# Side-chain changes in a nanobody designed against a DUF2922 protein

The starting design is a nanobody (VHH) of 124 residues, modelled against a DUF2922 domain-containing protein from Loigolactobacillus. Every structure here is computed, and every effect on binding comes from calculation rather than experiment.

Target sequence: MVKTLTLRLHSGEQLILEQVHNVQVITDDAVINTTARNFFNIGAAEQYIITSSCGHTKLHRNDIASVVVN

Starting design: QVQLQESGGGLVQAGGSLRLSCAASGRTSSIYTVGWFRQAPGKEREFVAAINWNGGSTYDADSVKGRFAISRDNAKNTVYLQMNSLKPEDTAVYYCAASRYYTTGIYEDDYDYWGQGTQVTVSS

This is the structural model for those sequences.
Amino acid sequence: MVKTLTLRLHSGEQLILEQVHNVQVITDDAVINTTARNFFNIGAAEQYIITSSCGHTKLHRNDIASVVVN
Amino acid sequence: QVQLQESGGGLVQAGGSLRLSCAASGRTSSIYTVGWFRQAPGKEREFVAAINWNGGSTYDADSVKGRFAISRDNAKNTVYLQMNSLKPEDTAVYYCAASRYYTTGIYEDDYDYWGQGTQVTVSS
Repeated sequence: MVKTLTLRLHSGEQLILEQVHNVQVITDDAVINTTARNFFNIGAAEQYIITSSCGHTKLHRNDIASVVVN
Repeated sequence: QVQLQESGGGLVQAGGSLRLSCAASGRTSSIYTVGWFRQAPGKEREFVAAINWNGGSTYDADSVKGRFAISRDNAKNTVYLQMNSLKPEDTAVYYCAASRYYTTGIYEDDYDYWGQGTQVTVSS
């Protein structure tokens, strides 16, 4: 089931990504494919590639202040 | 399969202005973020500014905020860096870079293609 992610960055910027189909979680030693609901719970994450209706968005874990899944 | 060519560098006196250009060629439909980085002698390369290809969102390093402006011309596949109120500290080789991803643009490792650089020298 696809979800909408609302991400607030530490910069103050807000990103709204609709129809999220997949999130690749990039760690030091692995790439994990997961869901909009689960990706932010992966503790070793360094970066994410989020596939949504607007395309592929790459974000660094440390830039994300909060995530809301709808 | 994407080539980037910077131009517009040169020698300018402090307080002056320059406009850098970054022309993209090849498979430019795969490019979603373009950024500028700079490297002064003996220093690590640092982020200057970035622009997202579809929405026009821009990001600026604090050191250039209010003085530099990034923009683009979709018809020419070209990104510009307007540099005003130049200081000797802005002296560096300026690099254009492009990413296959929408990104905030501040991280070098998000960029897949790099130009060869153009020298900007600001005399006091």

Residues are numbered sequentially along each chain, without an antibody numbering scheme. Changes are always made to the binder, and target residues are identified as such.

The nanobody sits on the target mainly through CDR3. The backbone of Y102 hydrogen-bonds to that of target H56 and K58, as in paired β-strands, and T103 also bonds to the target K58 backbone. Y101 rests against target I49, H56 and K58. Y107 lies against target H60 and D63 and hydrogen-bonds to the latter, while D110 forms a salt bridge with target K58 and a hydrogen bond with target H60. From CDR2, Y59 touches and hydrogen-bonds to target E13.

Each candidate is built on, and compared with, the best design so far, called the baseline.

## 1. Y59L

Y59L is expected to leave binding about as it is. Leucine gives up the tyrosine's hydrogen bond and packing with target E13 and finds no lasting partner, which suggests that this CDR2 contact contributes little. The baseline keeps Y59.

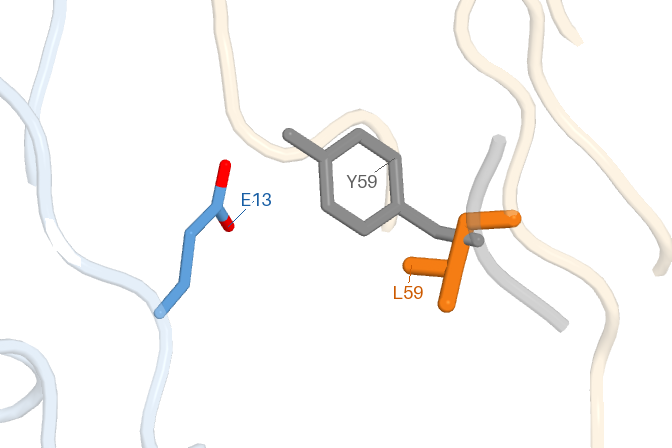
Y59L beside target E13, with the old side chain in gray, the new one in orange and target residues in blue. In every panel, a dashed line is a polar contact in that particular model; some don't hold up in repeat predictions, and the text doesn't count them.

## 2. Y102I and D109S

Should Y102I and D109S be made, predicted recognition of the target improves. I102 keeps the backbone bonds to target H56 and K58 and adds packing against target C54 and T57. A β-branched side chain suits a strand-like conformation, which may help. S109 only brushes target K58 and H60, much as the aspartate brushed K58. The new packing is a plausible source of the gain, but the changes are not separated, and both enter the baseline.

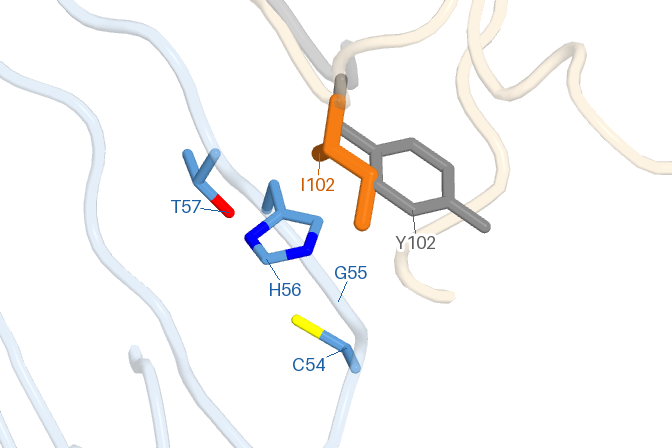
Y102I with target C54, G55, H56 and T57.

## 3. Y107F

Y107F, compared with the baseline, is predicted to reduce affinity sharply, and the candidate cannot be placed reliably on the target. Phenylalanine retains the ring that lies against target H60 and D63 but lacks the hydroxyl that bonds to D63. Since nothing else changes, that hydrogen bond appears central to the interface. Y107 stays.

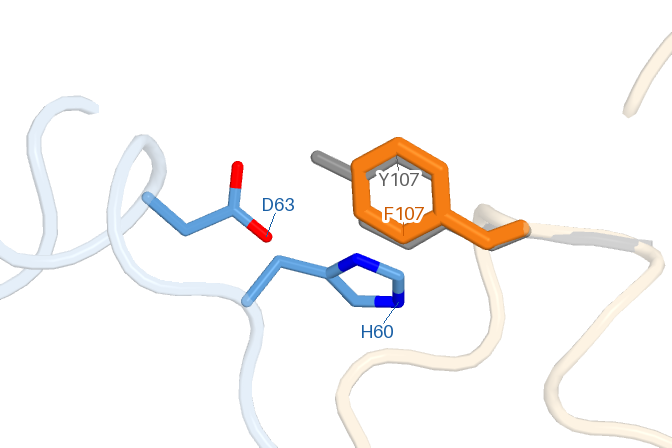
Y107F with target H60 and D63.

## 4. Y59L and D110E

Y59L with D110E is expected to weaken binding greatly, leaving no dependable model of the complex. In this baseline Y59 merely touches target E13, whereas D110 packs against target K58 and H60 and makes a polar bond to each. Glutamate keeps the charge, but its extra methylene may misplace the carboxylate. Y59L alone is neutral in the starting design, so suspicion falls on D110E. Neither is kept.

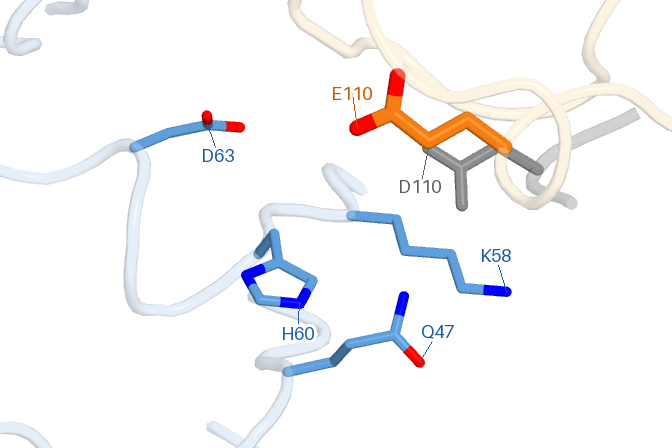
D110E with target Q47, K58, H60 and D63.

## 5. Y107E and D110P

Should Y107E and D110P be made, predicted recognition deteriorates severely, and the binding mode becomes uncertain. Glutamate replaces the ring and hydroxyl with a negative charge near target D63, itself acidic. Proline cannot reproduce the salt bridge to target K58 or the side-chain bond to target H60. Either loss might suffice, and the baseline stands.

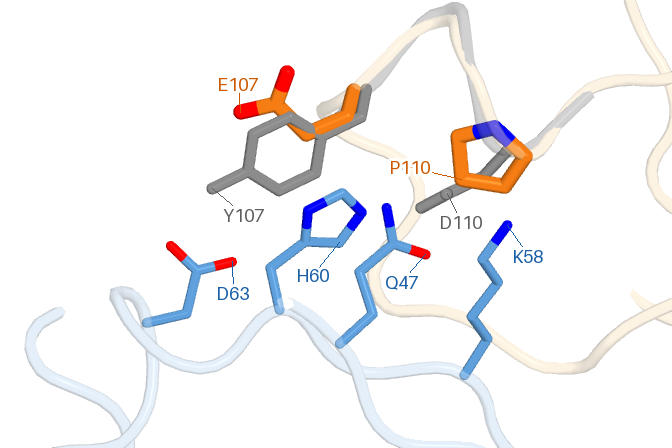
D110P and Y107E laid onto the earlier design's pose, with target Q47, K58, H60 and D63.

## 6. Y59F and Y101G

Y59F with Y101G is predicted to lower affinity far below that of the baseline, with no trustworthy placement. Y59F removes just a hydroxyl near target E13. Y101G removes the whole side chain covering target I49, H56 and K58 and makes the loop more flexible, so it seems the likelier cause. The pair is discarded.

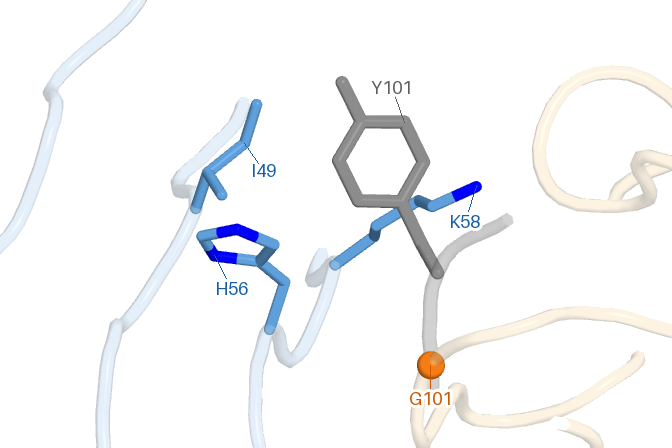
Y101G with target I49, H56 and K58.

## 7. Y101I and D110G

Y101I and D110G together are expected to weaken binding greatly, and the model settles on no convincing complex. Isoleucine is hydrophobic but lacks the broad face that tyrosine presents to target I49, H56 and K58. Glycine removes the carboxylate serving target K58 and H60. The shares of the two changes are unknown, and neither carries forward.

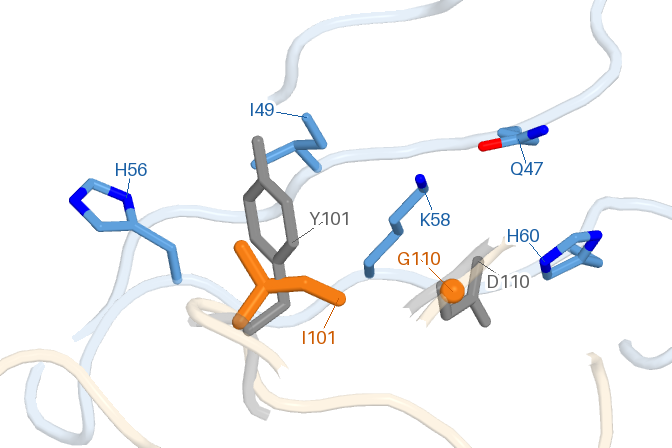
Y101I and D110G laid onto the earlier design's pose, with target Q47, I49, H56, K58 and H60.

## 8. N54H and D110E

Should N54H and D110E be made, computed recognition falls steeply, with no reliable docking arrangement. N54, in CDR2, only grazes target L15, L17 and C54, so histidine has little to disrupt, though it could crowd them. The recurrence of D110E strengthens the inference that target K58 and H60 favor the shorter acid. The baseline is unchanged.

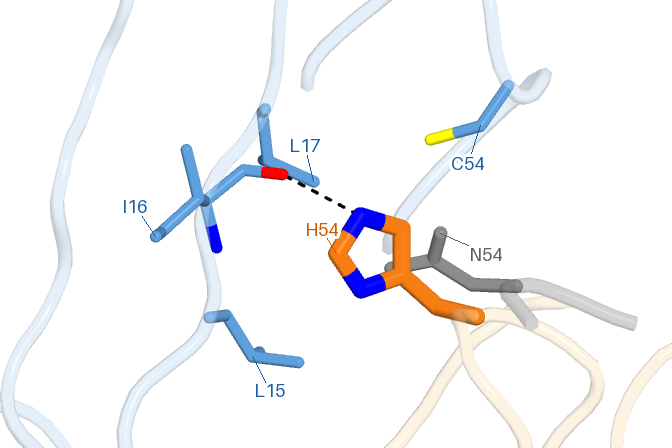
N54H with target L15, I16, L17 and C54.

## 9. Y101D and I106R

Y101D with I106R is predicted to reduce affinity greatly relative to the baseline, and the binder's position is unresolved. Aspartate could in principle attract target K58, but it cannot cover target I49 and H56 as the ring does. I106 scarcely reaches target D63, and any attraction between that acid and the new arginine fails to rescue the pair. Both changes are dropped.

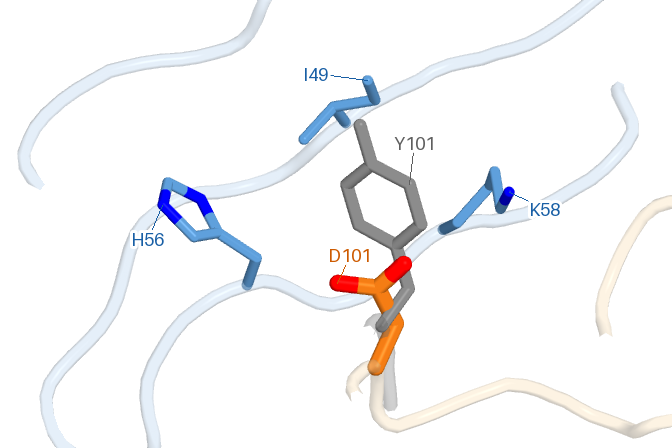
Y101D with target I49, H56 and K58.

## 10. T104R

T104R is expected to improve binding greatly. Threonine makes only glancing contact with target L9. Arginine packs against that leucine and forms salt bridges with target E13 and D63, its long stem and charged tip suiting a hydrophobic spot flanked by acids. These contacts apparently outweigh the loss of the T103 bond to the target K58 backbone. R104 joins the baseline.

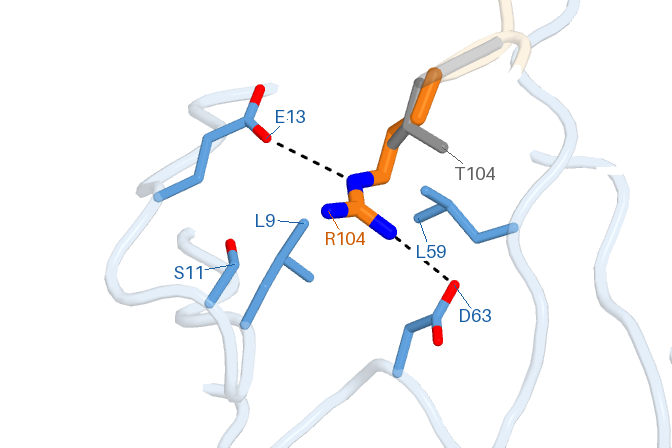
T104R with target L9, S11, E13, L59 and D63.

## 11. N54S and Y107I

Should N54S and Y107I be made, predicted recognition deteriorates severely. Serine, like asparagine, hardly touches target C54. I107 still packs against target H60 but loses both the packing and the hydrogen bond with target D63, and D110 stops packing against target K58. As with Y107F, hydrophobic bulk seems no substitute for the tyrosine hydroxyl. The candidate is set aside.

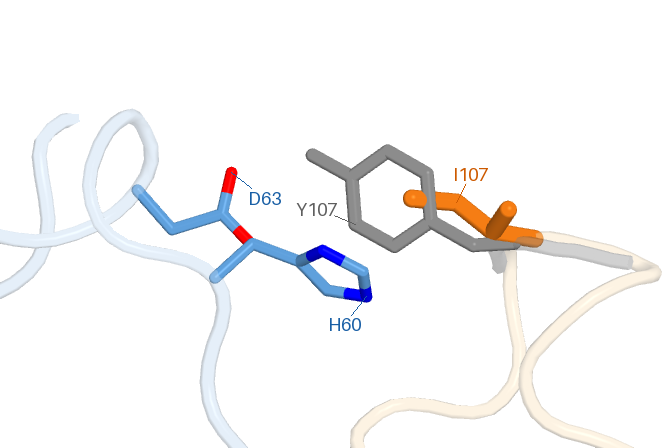
Y107I with target H60 and D63.

## 12. I102V and D110E

I102V with D110E is predicted to bind far more weakly than the baseline and yields no credible complex. Valine is β-branched like isoleucine but offers one carbon fewer to target C54 and T57. D110E again lengthens the acid facing target K58 and H60, and its presence prevents a separate judgment of valine. Neither is retained.

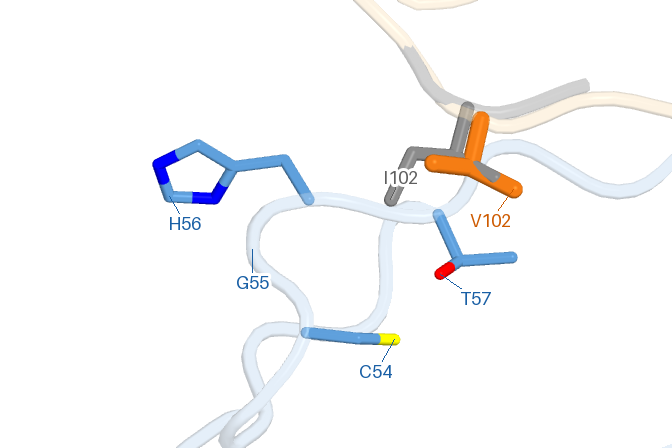
I102V with target C54, G55, H56 and T57.

## 13. I102Y and R104P

I102Y with R104P is expected to weaken binding greatly. Y102 preserves the backbone pairing but loses the packing against target C54 and T57. Proline touches target L59 in place of target L9 and makes neither salt bridge, and binder Y59 loses a hydrogen bond to target E13. T103 and S109 gain hydrogen bonds to target K58, apparently too little compensation. The baseline stands.

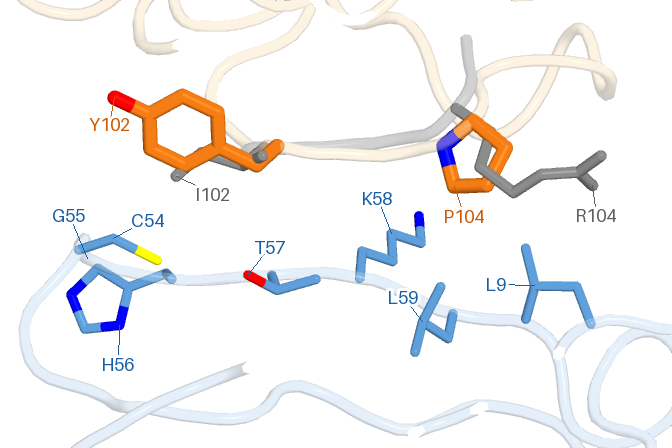
I102Y and R104P with target L9, C54, G55, H56, T57, K58 and L59.

## 14. N54L and R104N

Should N54L and R104N be made, predicted recognition continues essentially unaltered. Asparagine at 104 exchanges the salt bridges and target L9 contact for a hydrogen bond to target D63, while L54 now packs against target C54. Arginine is therefore not indispensable in this combination. The neutral polar bond may be enough, or the leucine may offset a loss. With no clear gain, the baseline keeps N54 and R104.

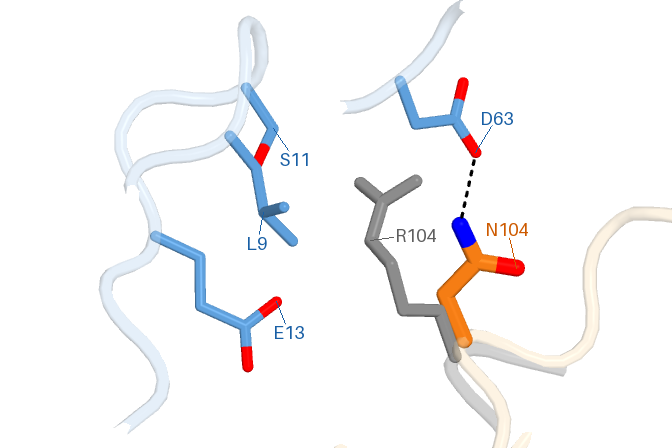
R104N with target L9, S11, E13 and D63.

## 15. I102Y and R104T

I102Y with R104T, compared with the baseline, is predicted to reduce affinity sharply. Both restore starting residues. Y102 keeps the backbone pairing and touches target T57 but not C54, and T104 only skims target L9, L59 and D63. T103 regains its bond to the target K58 backbone, yet the result agrees with the earlier large gain from T104R. The reversions are not adopted.

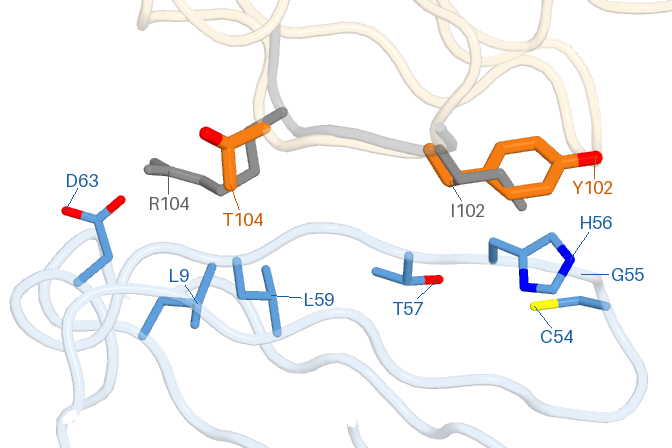
I102Y and R104T with target L9, C54, G55, H56, T57, L59 and D63.

## 16. R104A and Y107L

R104A and Y107L together are expected to weaken binding greatly, leaving the binder without a well-defined position. Alanine cannot form the arginine's salt bridges, and leucine cannot donate the tyrosine's hydrogen bond. Target D63 thus loses both of its polar partners, a likely reason for the decline. The baseline is retained.

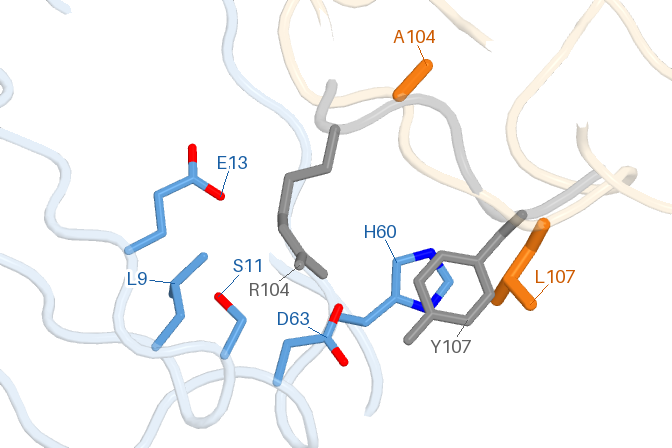
R104A and Y107L laid onto the earlier design's pose, with target L9, S11, E13, H60 and D63.

## 17. Y101Q and T103D

Should Y101Q and T103D be made, computed recognition worsens drastically, and no reliable complex emerges. Glutamine puts a flexible polar chain where the ring covers target I49, H56 and K58. T103 is only in marginal contact with target K58, and a negative charge there does not save the pair. Neither change is kept.

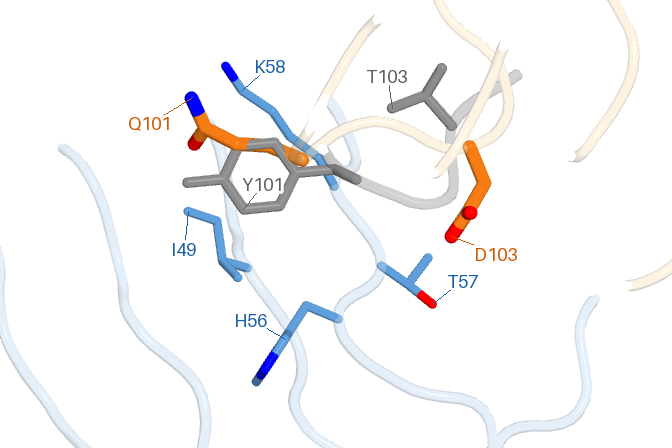
T103D and Y101Q laid onto the earlier design's pose, with target I49, H56, T57 and K58.

## 18. Y101E and S109L

Y101E with S109L is predicted to lower affinity far below the baseline, again without a dependable placement. S109 lies at the fringe of target Q47, K58 and H60, where leucine adds bulk. Glutamate, like the other replacements for Y101, removes the aromatic face from target I49, H56 and K58, the more probable cause. The candidate is dropped.

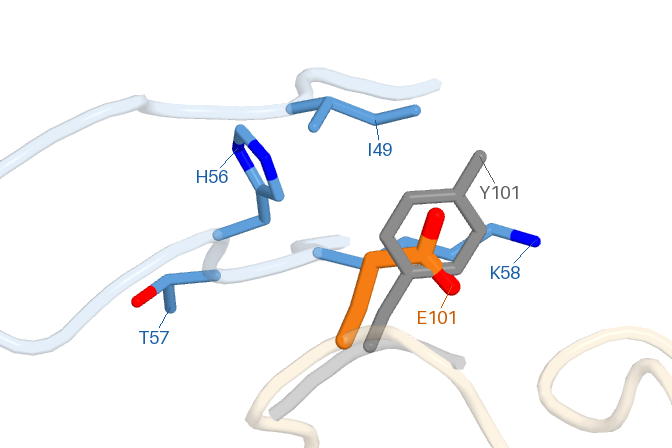
Y101E with target I49, H56, T57 and K58.

## 19. T103L and E108L

T103L with E108L is expected to improve binding. L103, like the threonine, only brushes target K58, and position 108 has no persistent target contact before or after. Meanwhile Y59 loses its contacts with target E13, and R104 stops packing against target L9. The contacts do not explain the gain, and neither change can be credited alone. Both enter the baseline.

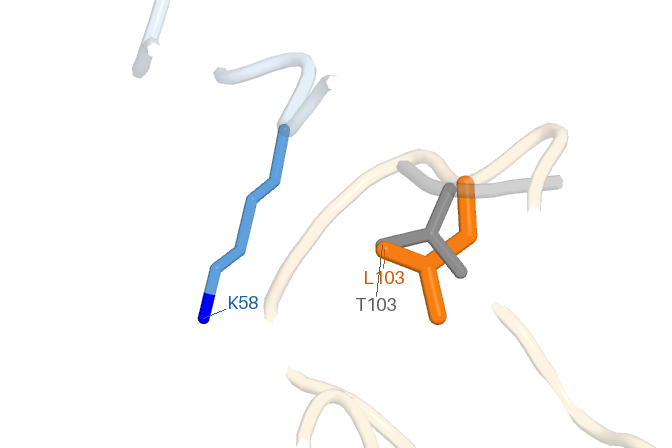
T103L beside target K58.

## The final design and what the target favors

The best design carries Y102I, T103L, T104R, E108L and D109S, all in CDR3. It is predicted to bind far better than the starting design, with a confidently modelled interface.

Final design: QVQLQESGGGLVQAGGSLRLSCAASGRTSSIYTVGWFRQAPGKEREFVAAINWNGGSTYDADSVKGRFAISRDNAKNTVYLQMNSLKPEDTAVYYCAASRYILRGIYLSDYDYWGQGTQVTVSS

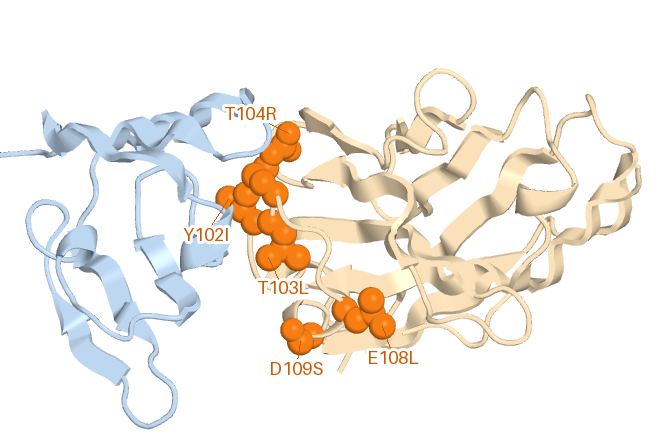
The whole final complex, with the target in pale blue, the binder in pale orange and the side chains that differ from the start as orange spheres.

The predictions favor a CDR3 that pairs its backbone with target H56 and K58 at position 102, where isoleucine also packs against target C54, G55 and T57. Around this pairing they favor tyrosine at 101 over target I49, H56 and K58, tyrosine at 107 with its hydroxyl bonded to target D63, and aspartate at 110 engaging target K58 and H60. The evidence is most direct for Y107, since Y101 and D110 are only ever changed alongside another residue.

Position 104 favors a side chain able to bond to the nearby target acids. Arginine gives a large predicted gain, and in the final model it forms a salt bridge with target E13 and packs against target L15. Asparagine roughly matches it when accompanied by N54L. CDR2 appears secondary: N54 hydrogen-bonds to the backbone of target C54 in the final model, and the Y59 contact seems dispensable.

The predictions argue against removing the ring at 101 or the hydroxyl at 107, lengthening or removing the acid at 110, and leaving 104 without a polar bond to the target. At this site, even seemingly conservative changes such as Y107F and D110E accompany large predicted losses of binding.